# Fitting a minibinder to a bacterial GTP cyclohydrolase 1 type 2 homolog

This site on a bacterial GTP cyclohydrolase 1 type 2 homolog posed a mixed chemical problem: much of it was loop, with hydrophobic side chains lying among charged ones and exposed backbone. A partner had to cover the greasy parts without stranding the polar groups. The starting binder had 75 residues and approached with two helices and flanking loops.

Target sequence: MPSIHELTTYLETIAPSHYQEDYDNSGLLVGDPQTEITGVMISLDATEAVIDEAVAKGCNLVVAHHPIIFRGLKRLTGRNYVERVVIKAIREGVALYAIHTNLDNVYRNGVNGKIAEKLGLEGTRILAQKPLIKSGLLAPDPEVGSGMIGNLTAPMTETDFLQKLKDNMLVDCIKHTPLRGRMVQSIAVCGGSGGFLLPRAIAAGADFFITADYKYHEFFDADGQIVIADIGHYESEQFTINLLYEIISKKYSNFARYCTSVNTNPVHYF

Starting binder: HDDDAFDDDDAEATPEERREALQLFRAFLRIARRNPNPTPAEKRFHFEILRALARTIFGNGANFSDDELEALIRQ

Modelled complex:
Amino acid sequence: MPSIHELTTYLETIAPSHYQEDYDNSGLLVGDPQTEITGVMISLDATEAVIDEAVAKGCNLVVAHHPIIFRGLKRLTGRNYVERVVIKAIREGVALYAIHTNLDNVYRNGVNGKIAEKLGLEGTRILAQKPLIKSGLLAPDPEVGSGMIGNLTAPMTETDFLQKLKDNMLVDCIKHTPLRGRMVQSIAVCGGSGGFLLPRAIAAGADFFITADYKYHEFFDADGQIVIADIGHYESEQFTINLLYEIISKKYSNFARYCTSVNTNPVHYF
Amino acid sequence: HDDDAFDDDDAEATPEERREALQLFRAFLRIARRNPNPTPAEKRFHFEILRALARTIFGNGANFSDDELEALIRQ
Repeated sequence: MPSIHELTTYLETIAPSHYQEDYDNSGLLVGDPQTEITGVMISLDATEAVIDEAVAKGCNLVVAHHPIIFRGLKRLTGRNYVERVVIKAIREGVALYAIHTNLDNVYRNGVNGKIAEKLGLEGTRILAQKPLIKSGLLAPDPEVGSGMIGNLTAPMTETDFLQKLKDNMLVDCIKHTPLRGRMVQSIAVCGGSGGFLLPRAIAAGADFFITADYKYHEFFDADGQIVIADIGHYESEQFTINLLYEIISKKYSNFARYCTSVNTNPVHYF
Repeated sequence: HDDDAFDDDDAEATPEERREALQLFRAFLRIARRNPNPTPAEKRFHFEILRALARTIFGNGANFSDDELEALIRQ
């Protein structure tokens, strides 16, 4: 049975920790890295229900895409959900590991690659490549950066694409800017809050930019140049659970791995 | 956030909450001590959780510097 450290070291060969955004805190939030793994629960979010599920299935590690501590921690009284999750993890002996924007930022085996796979996109590339230093020179790196762009195998109408997006990403509601009356083939994606990439998606000639967490006034930036489609944060990233299951299963077959059965999406549609 | 004058999150811990926080502090300190080479993110989480527990135990005015928390972990 591998240690937590062995698993996290392997995951960091896939998504190196230095690829994470400066504001991010990917890594082992709670837990002893020397502990032998008894089982892994994989989730988008580390909620109380996910920890309870981990305990019930004999798991001592939760691997989550989103870190539970995001806005800081003043006290640990259990009066809010963040505090209750941290308290429960400590009390139950369940380690919490977050693999977040570093997994967003890899071309191979990353969040945006899984979205592109679900949409059947071909000829994909990183939308905003991060610089790489080679021999003292700064150059774009095709293997690391934000977002992804690719092509549908054949053009389709905007309404057919919206239906495909809804079906393939299991989305109840798509918020989108006005349709342009054009055939669709070039698709830019960014799981989660990717609105900062809109200028890159426009400059790349994308027909649709698919992301989440768009605010009302930010939609105006489409300005007839692209269709913005906000599919919801959970919905855009939910297949990261299966991605992580696949990554871990490629290396390890001798401990239990579970995709959570808990729907952690806090947003419901009426 | 300065308009949060009625925010219950600033209320002092009850005696029961303080007792529980002391148990958690001991448990988490053992966890932190078994990670002798934490990543920068892990180190920040160690300090953040220990500082939050200390405030719960000793009151909202309790302050521990990063150096003090590091010394505590190294014991």

All structures and changes in binding described here were computed, not measured.

## 1. A13V and E48D

After A13V and E48D, the binder showed a predicted loss in affinity relative to the starting design. Binder Glu48 had rested against target Gly72 and Leu73 and hydrogen-bonded to the Leu73 backbone. Aspartate, one carbon shorter, only grazed Leu73, while binder position 13 stayed peripheral. Lost reach may explain the result, though neither edit was tested alone.

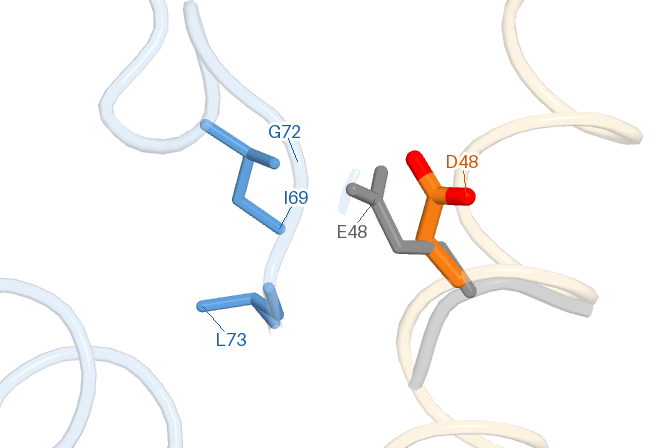
E48D beside target Ile69, Gly72 and Leu73, with the old side chain gray, the new one orange and target residues blue. Dashes in these pictures mark polar contacts in a single prediction; some don't hold up in repeat predictions, and the text doesn't count them.

## 2. D10L and A11P

The D10L and A11P variant was, as modelled, a stronger binder, and it became the current lead. In the binder's opening loop, Leu10 traded a salt bridge with target Arg75 for packing against it. Pro11 kept a backbone hydrogen bond to target Arg79 and added one to Arg75, which binder Asp9 relinquished. Arginine's hydrocarbon stem can accommodate leucine, and proline may have steadied the loop.

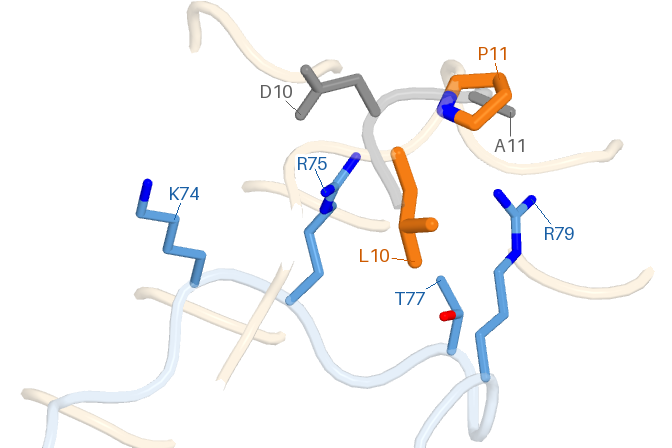
D10L and A11P with target Lys74, Arg75, Thr77 and Arg79.

## 3. I31M and L53F

Through I31M and L53F, predicted affinity rose, and both edits were carried forward. Met31, on the binder's first helix, kept the contact with target Gly31 and reached Ile90. Phe53, on the second, stayed on target Leu76 and also reached Ile90. Together they plausibly covered this hydrophobic patch better, although binder Glu48 lost its hydrogen bond to target Leu73.

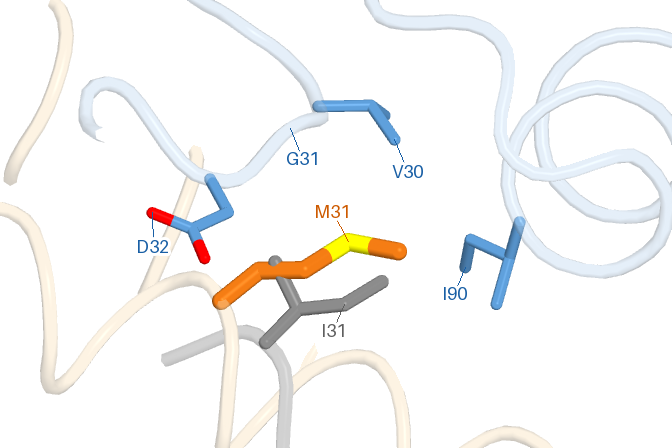
I31M with target Val30, Gly31, Asp32 and Ile90.

## 4. D7A and F53Y

Under D7A and F53Y, computed affinity moved sharply downward. Binder Ala7 gave up a salt bridge with target Lys74, and binder Glu17 lost its own with Arg79. Tyr53 still lay against target Leu76 and Ile90, but brought a hydroxyl to a nonpolar surface. Burying that group may have been costly, though the lost charge pairs offered another explanation.

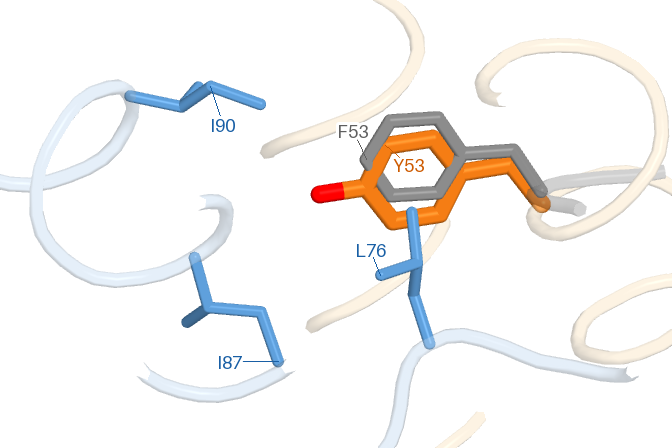
F53Y with target Leu76, Ile87 and Ile90.

## 5. P38A and A52G

Carrying P38A and A52G, the modelled complex appeared more stable, and this variant became the current lead. Binder loop position 38 made no lasting contact before or after. Ala52 had touched target Leu73, Arg75 and Leu76, whereas Gly52 formed a backbone-to-backbone hydrogen bond with Leu76. Removing the methyl probably let the second helix approach more closely, although P38A may have contributed. Binder Asp7 and Glu17 lost their salt bridges here too, which shifted suspicion for the preceding result toward tyrosine.

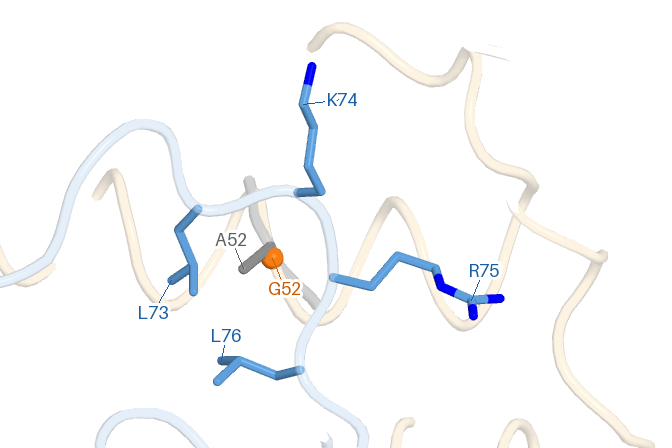
A52G with target Leu73, Lys74, Arg75 and Leu76.

## 6. E17D and F53K

The predicted consequence of E17D and F53K was greatly weakened binding, with no reliable placement on the target. Binder Glu17 had lain against target Thr77, and Phe53 against Leu76 and Ile90. Putting lysine's charge on that hydrophobic pair was the likelier problem, but the shortened acid could not be excluded.

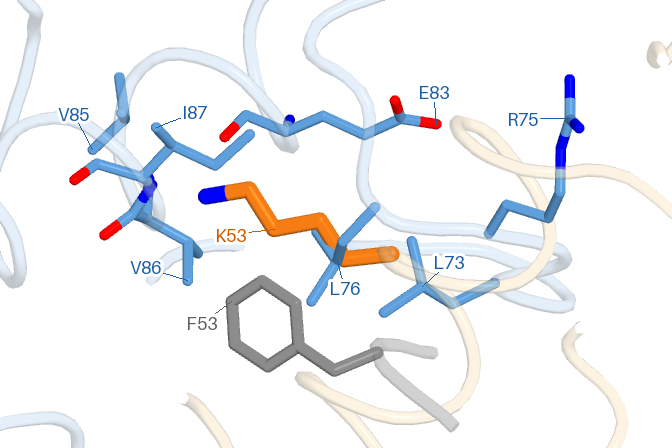
F53K laid onto the earlier design's pose, with target Leu73, Leu76, Val86 and Ile87.

## 7. N35L and F45Y

After N35L and F45Y, the binder showed a large predicted loss in affinity and no trustworthy pose. Binder Asn35 had touched target Pro33, while Phe45 had nestled against Leu29, Ile68 and Phe70. A hydroxyl might have suited that nonpolar cluster poorly, or leucine might have disturbed the loop between the binder's helices.

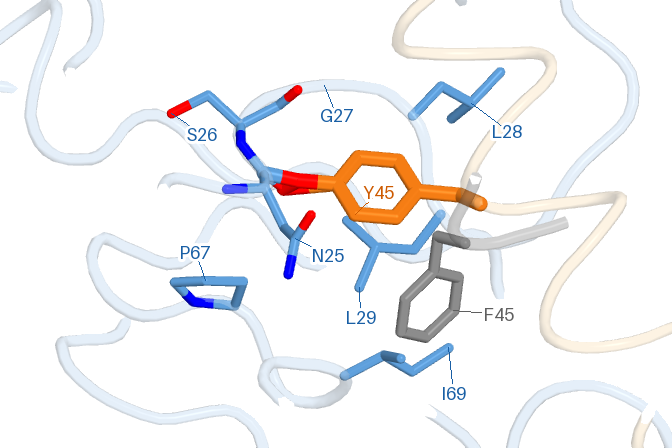
F45Y with target Asn25, Leu28, Leu29 and Ile69.

## 8. L10F and A27I

The L10F and A27I variant was predicted to bind far more weakly, and its position was uncertain. Binder Leu10 had fitted against target Arg75 and Arg79, while Ala27, on the first helix, had just brushed Ile90. Both edits added bulk, so crowding at either place was plausible.

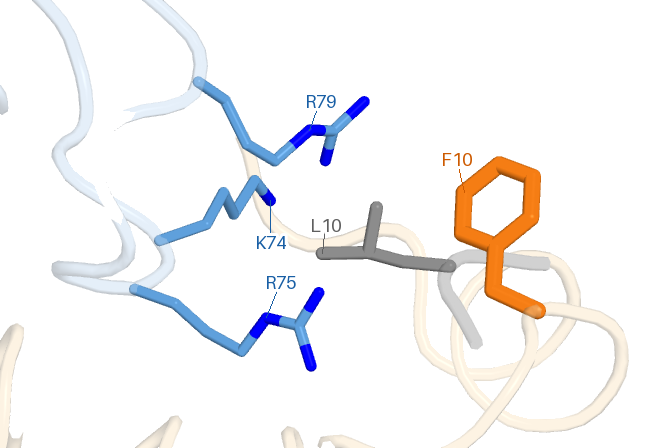
L10F superimposed on the earlier design's pose, with target Lys74, Arg75 and Arg79.

## 9. A5I and G52L

With A5I and G52L, computed affinity fell steeply, and no dependable binding mode emerged. Binder Ala5 had no persistent target contact, whereas Gly52 had met target Leu76 backbone to backbone. Leucine probably obstructed that approach, consistent with the earlier gain when alanine became glycine.

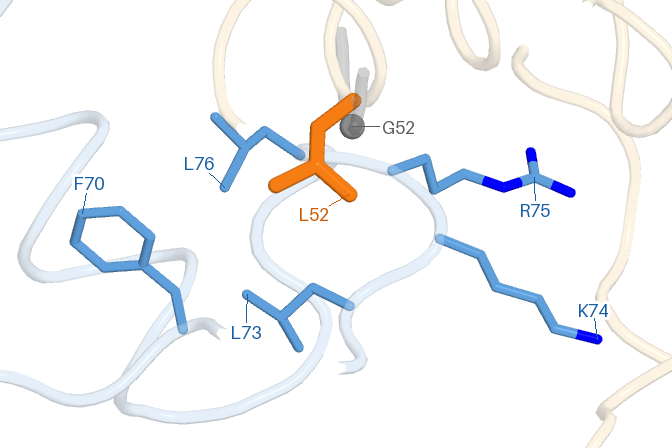
G52L with target Phe70, Leu73, Arg75 and Leu76.

## 10. R30E and F53Q

Under R30E and F53Q, predicted affinity moved far downward, leaving the pose unresolved. Binder Arg30 had not steadily engaged the target, though reversing its charge could have affected the first helix. Gln53 replaced the ring covering target Leu76 and Ile90 with an amide. As with tyrosine and lysine, polarity seemed unwelcome there.

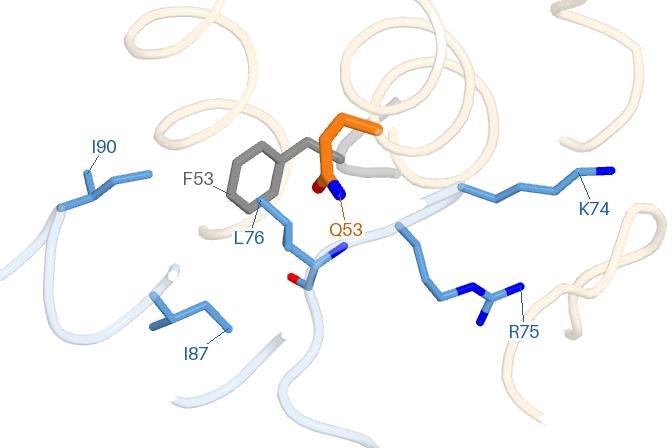
F53Q with target Leu76, Ile87 and Ile90.

## 11. E17I and R34Q

Carrying E17I and R34Q, the modelled complex appeared much less stable and could not be placed reliably. Binder Arg34 had formed a salt bridge with target Asp32 and hydrogen bonds with Gln34. Shorter, neutral glutamine could not supply that charge pairing. However, binder Glu17, beside target Thr77, had now been replaced in two heavily penalized variants and may also have mattered.

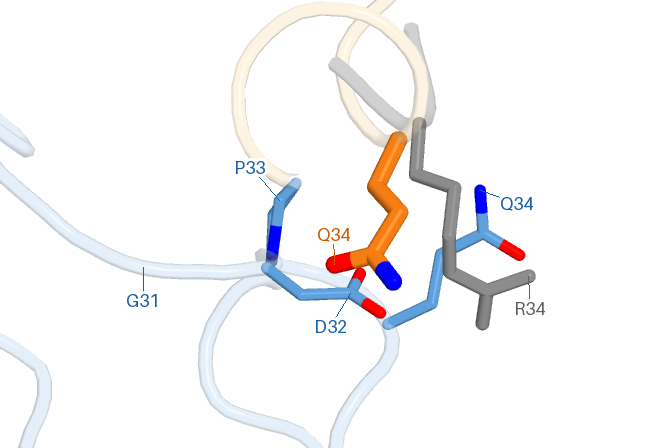
R34Q laid onto the earlier design's pose, with target Gly31, Asp32, Pro33 and Gln34.

## 12. E12R and F45I

The predicted consequence of E12R and F45I was roughly preserved binding, so the current lead stood. Binder position 12 only skimmed target Arg75 with either charge. Ile45 kept target Leu29 but exchanged Ile68 and Phe70 for Asn25 and Ile69, which binder Ile49 now also touched. This region apparently accepted a nonpolar side chain without requiring a ring.

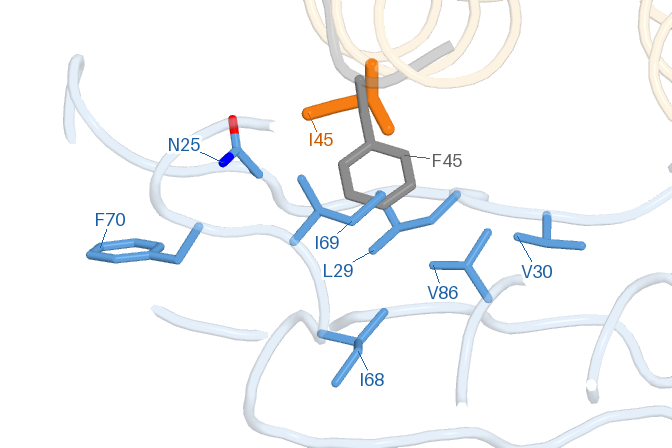
F45I with target Asn25, Leu29, Ile68, Ile69 and Phe70.

## 13. F6W and T56R

After F6W and T56R, the binder showed a severe predicted loss in affinity, with no convincing pose. Binder Phe6 had made no sustained target contact. Thr56, on the second helix, had hydrogen-bonded to the backbone of target Leu76 and rested on Thr77. A long arginine may have fitted badly there, especially near the target's own positive charges.

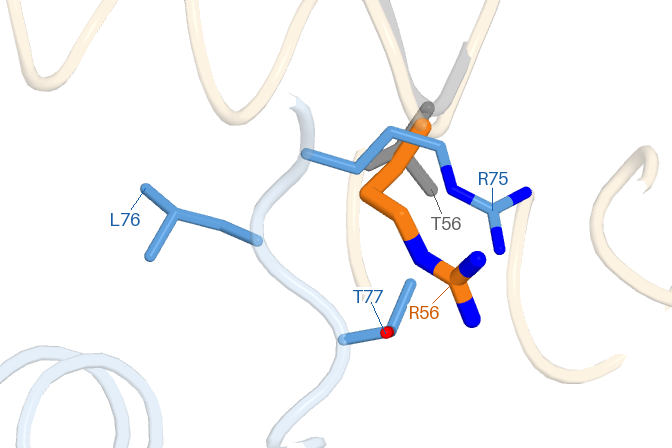
T56R superimposed on the earlier design's pose, with target Arg75, Leu76 and Thr77.

## 14. F28L and N60W

The F28L and N60W variant was, as modelled, a weaker binder. On the binder's first helix, Phe28 had spanned target Val30 and Ile90. Leu28 reached only Ile90, and nearby Met31 lost that residue. Binder Trp60 gained packing on target Lys74, where asparagine had merely brushed Arg75, but this apparently did not offset the thinner hydrophobic cover.

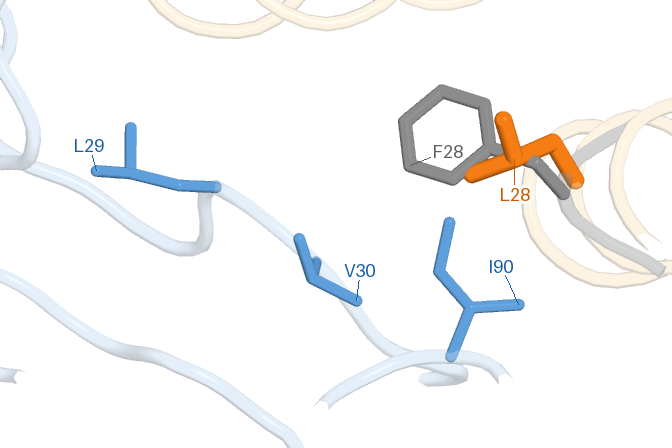
F28L with target Leu29, Val30 and Ile90.

## 15. N35M and R55Y

Through N35M and R55Y, predicted affinity fell sharply. Binder Met35 added target Leu28 to the existing Pro33 contact. Tyr55 lay against target Lys74 and Arg75 but lacked arginine's hydrogen bond to the Leu73 backbone. Binder Arg34 also lost a backbone hydrogen bond, and Met31 left target Ile90. These losses may have outweighed the new packing, though they did not clearly explain so large a drop.

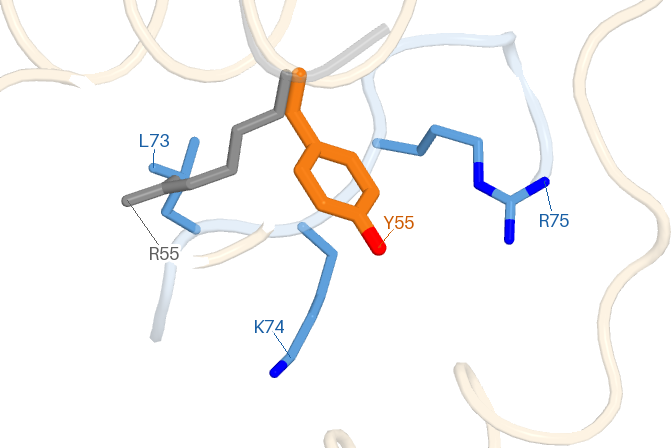
R55Y with target Leu73, Lys74 and Arg75.

## 16. L10D and M31V

Under L10D and M31V, computed affinity moved steeply downward. Restored binder Asp10 only grazed target Lys74, Arg75 and Arg79, without recovering its original salt bridge. Val31 kept target Gly31 and Asp32 but, like the starting isoleucine, fell short of Ile90. Binder Phe28 also lost target Val30. Both edits removed nonpolar contact, and their shares could not be separated.

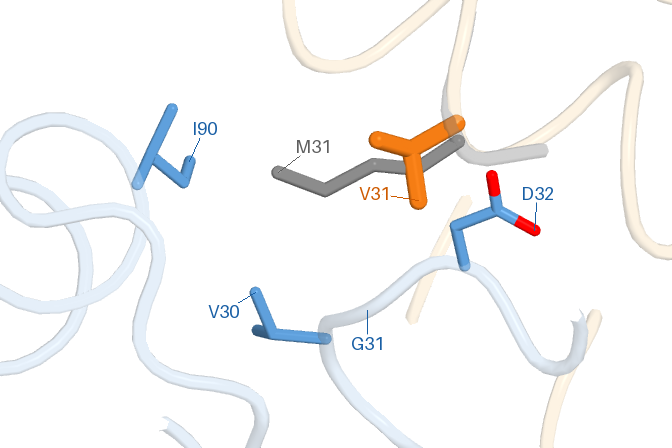
M31V with target Val30, Gly31, Asp32 and Ile90.

## The resulting design and what the predictions favor

The best design was variant 5, which carried D10L, A11P, I31M, P38A, A52G and L53F. It was predicted to bind far better than the start, with a confidently modelled interface.

Final binder: HDDDAFDDDLPEATPEERREALQLFRAFLRMARRNPNATPAEKRFHFEILRGFARTIFGNGANFSDDELEALIRQ

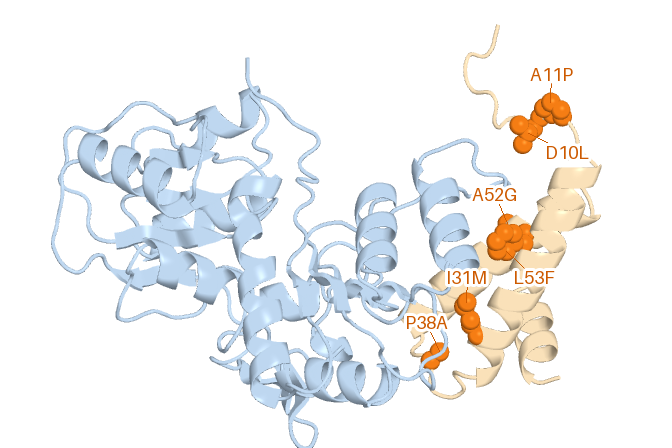
The whole final complex, with the target pale blue, the binder pale orange and side chains that differ from the start as orange spheres.

Because edits came in pairs, each preference remained an inference. The predictions favored generous nonpolar cover of target Leu76 and Ile90, supplied by binder Phe28, Met31 and Phe53 alongside the untested Leu24 and Ile49. Binder position 45 accepted phenylalanine or isoleucine near target Leu29. Glycine at binder position 52 allowed a backbone bond to target Leu76, while binder Leu10 and Pro11 suited target Arg75 and Arg79.

Around this core, the predictions favored keeping binder Arg34 against target Asp32, and Arg55 and Thr56 as hydrogen-bond partners for the backbone of target Leu73 and Leu76. On the binder, they argued against polar groups at positions 45 and 53, smaller side chains at 28 and 31, and added bulk at 52 and 56.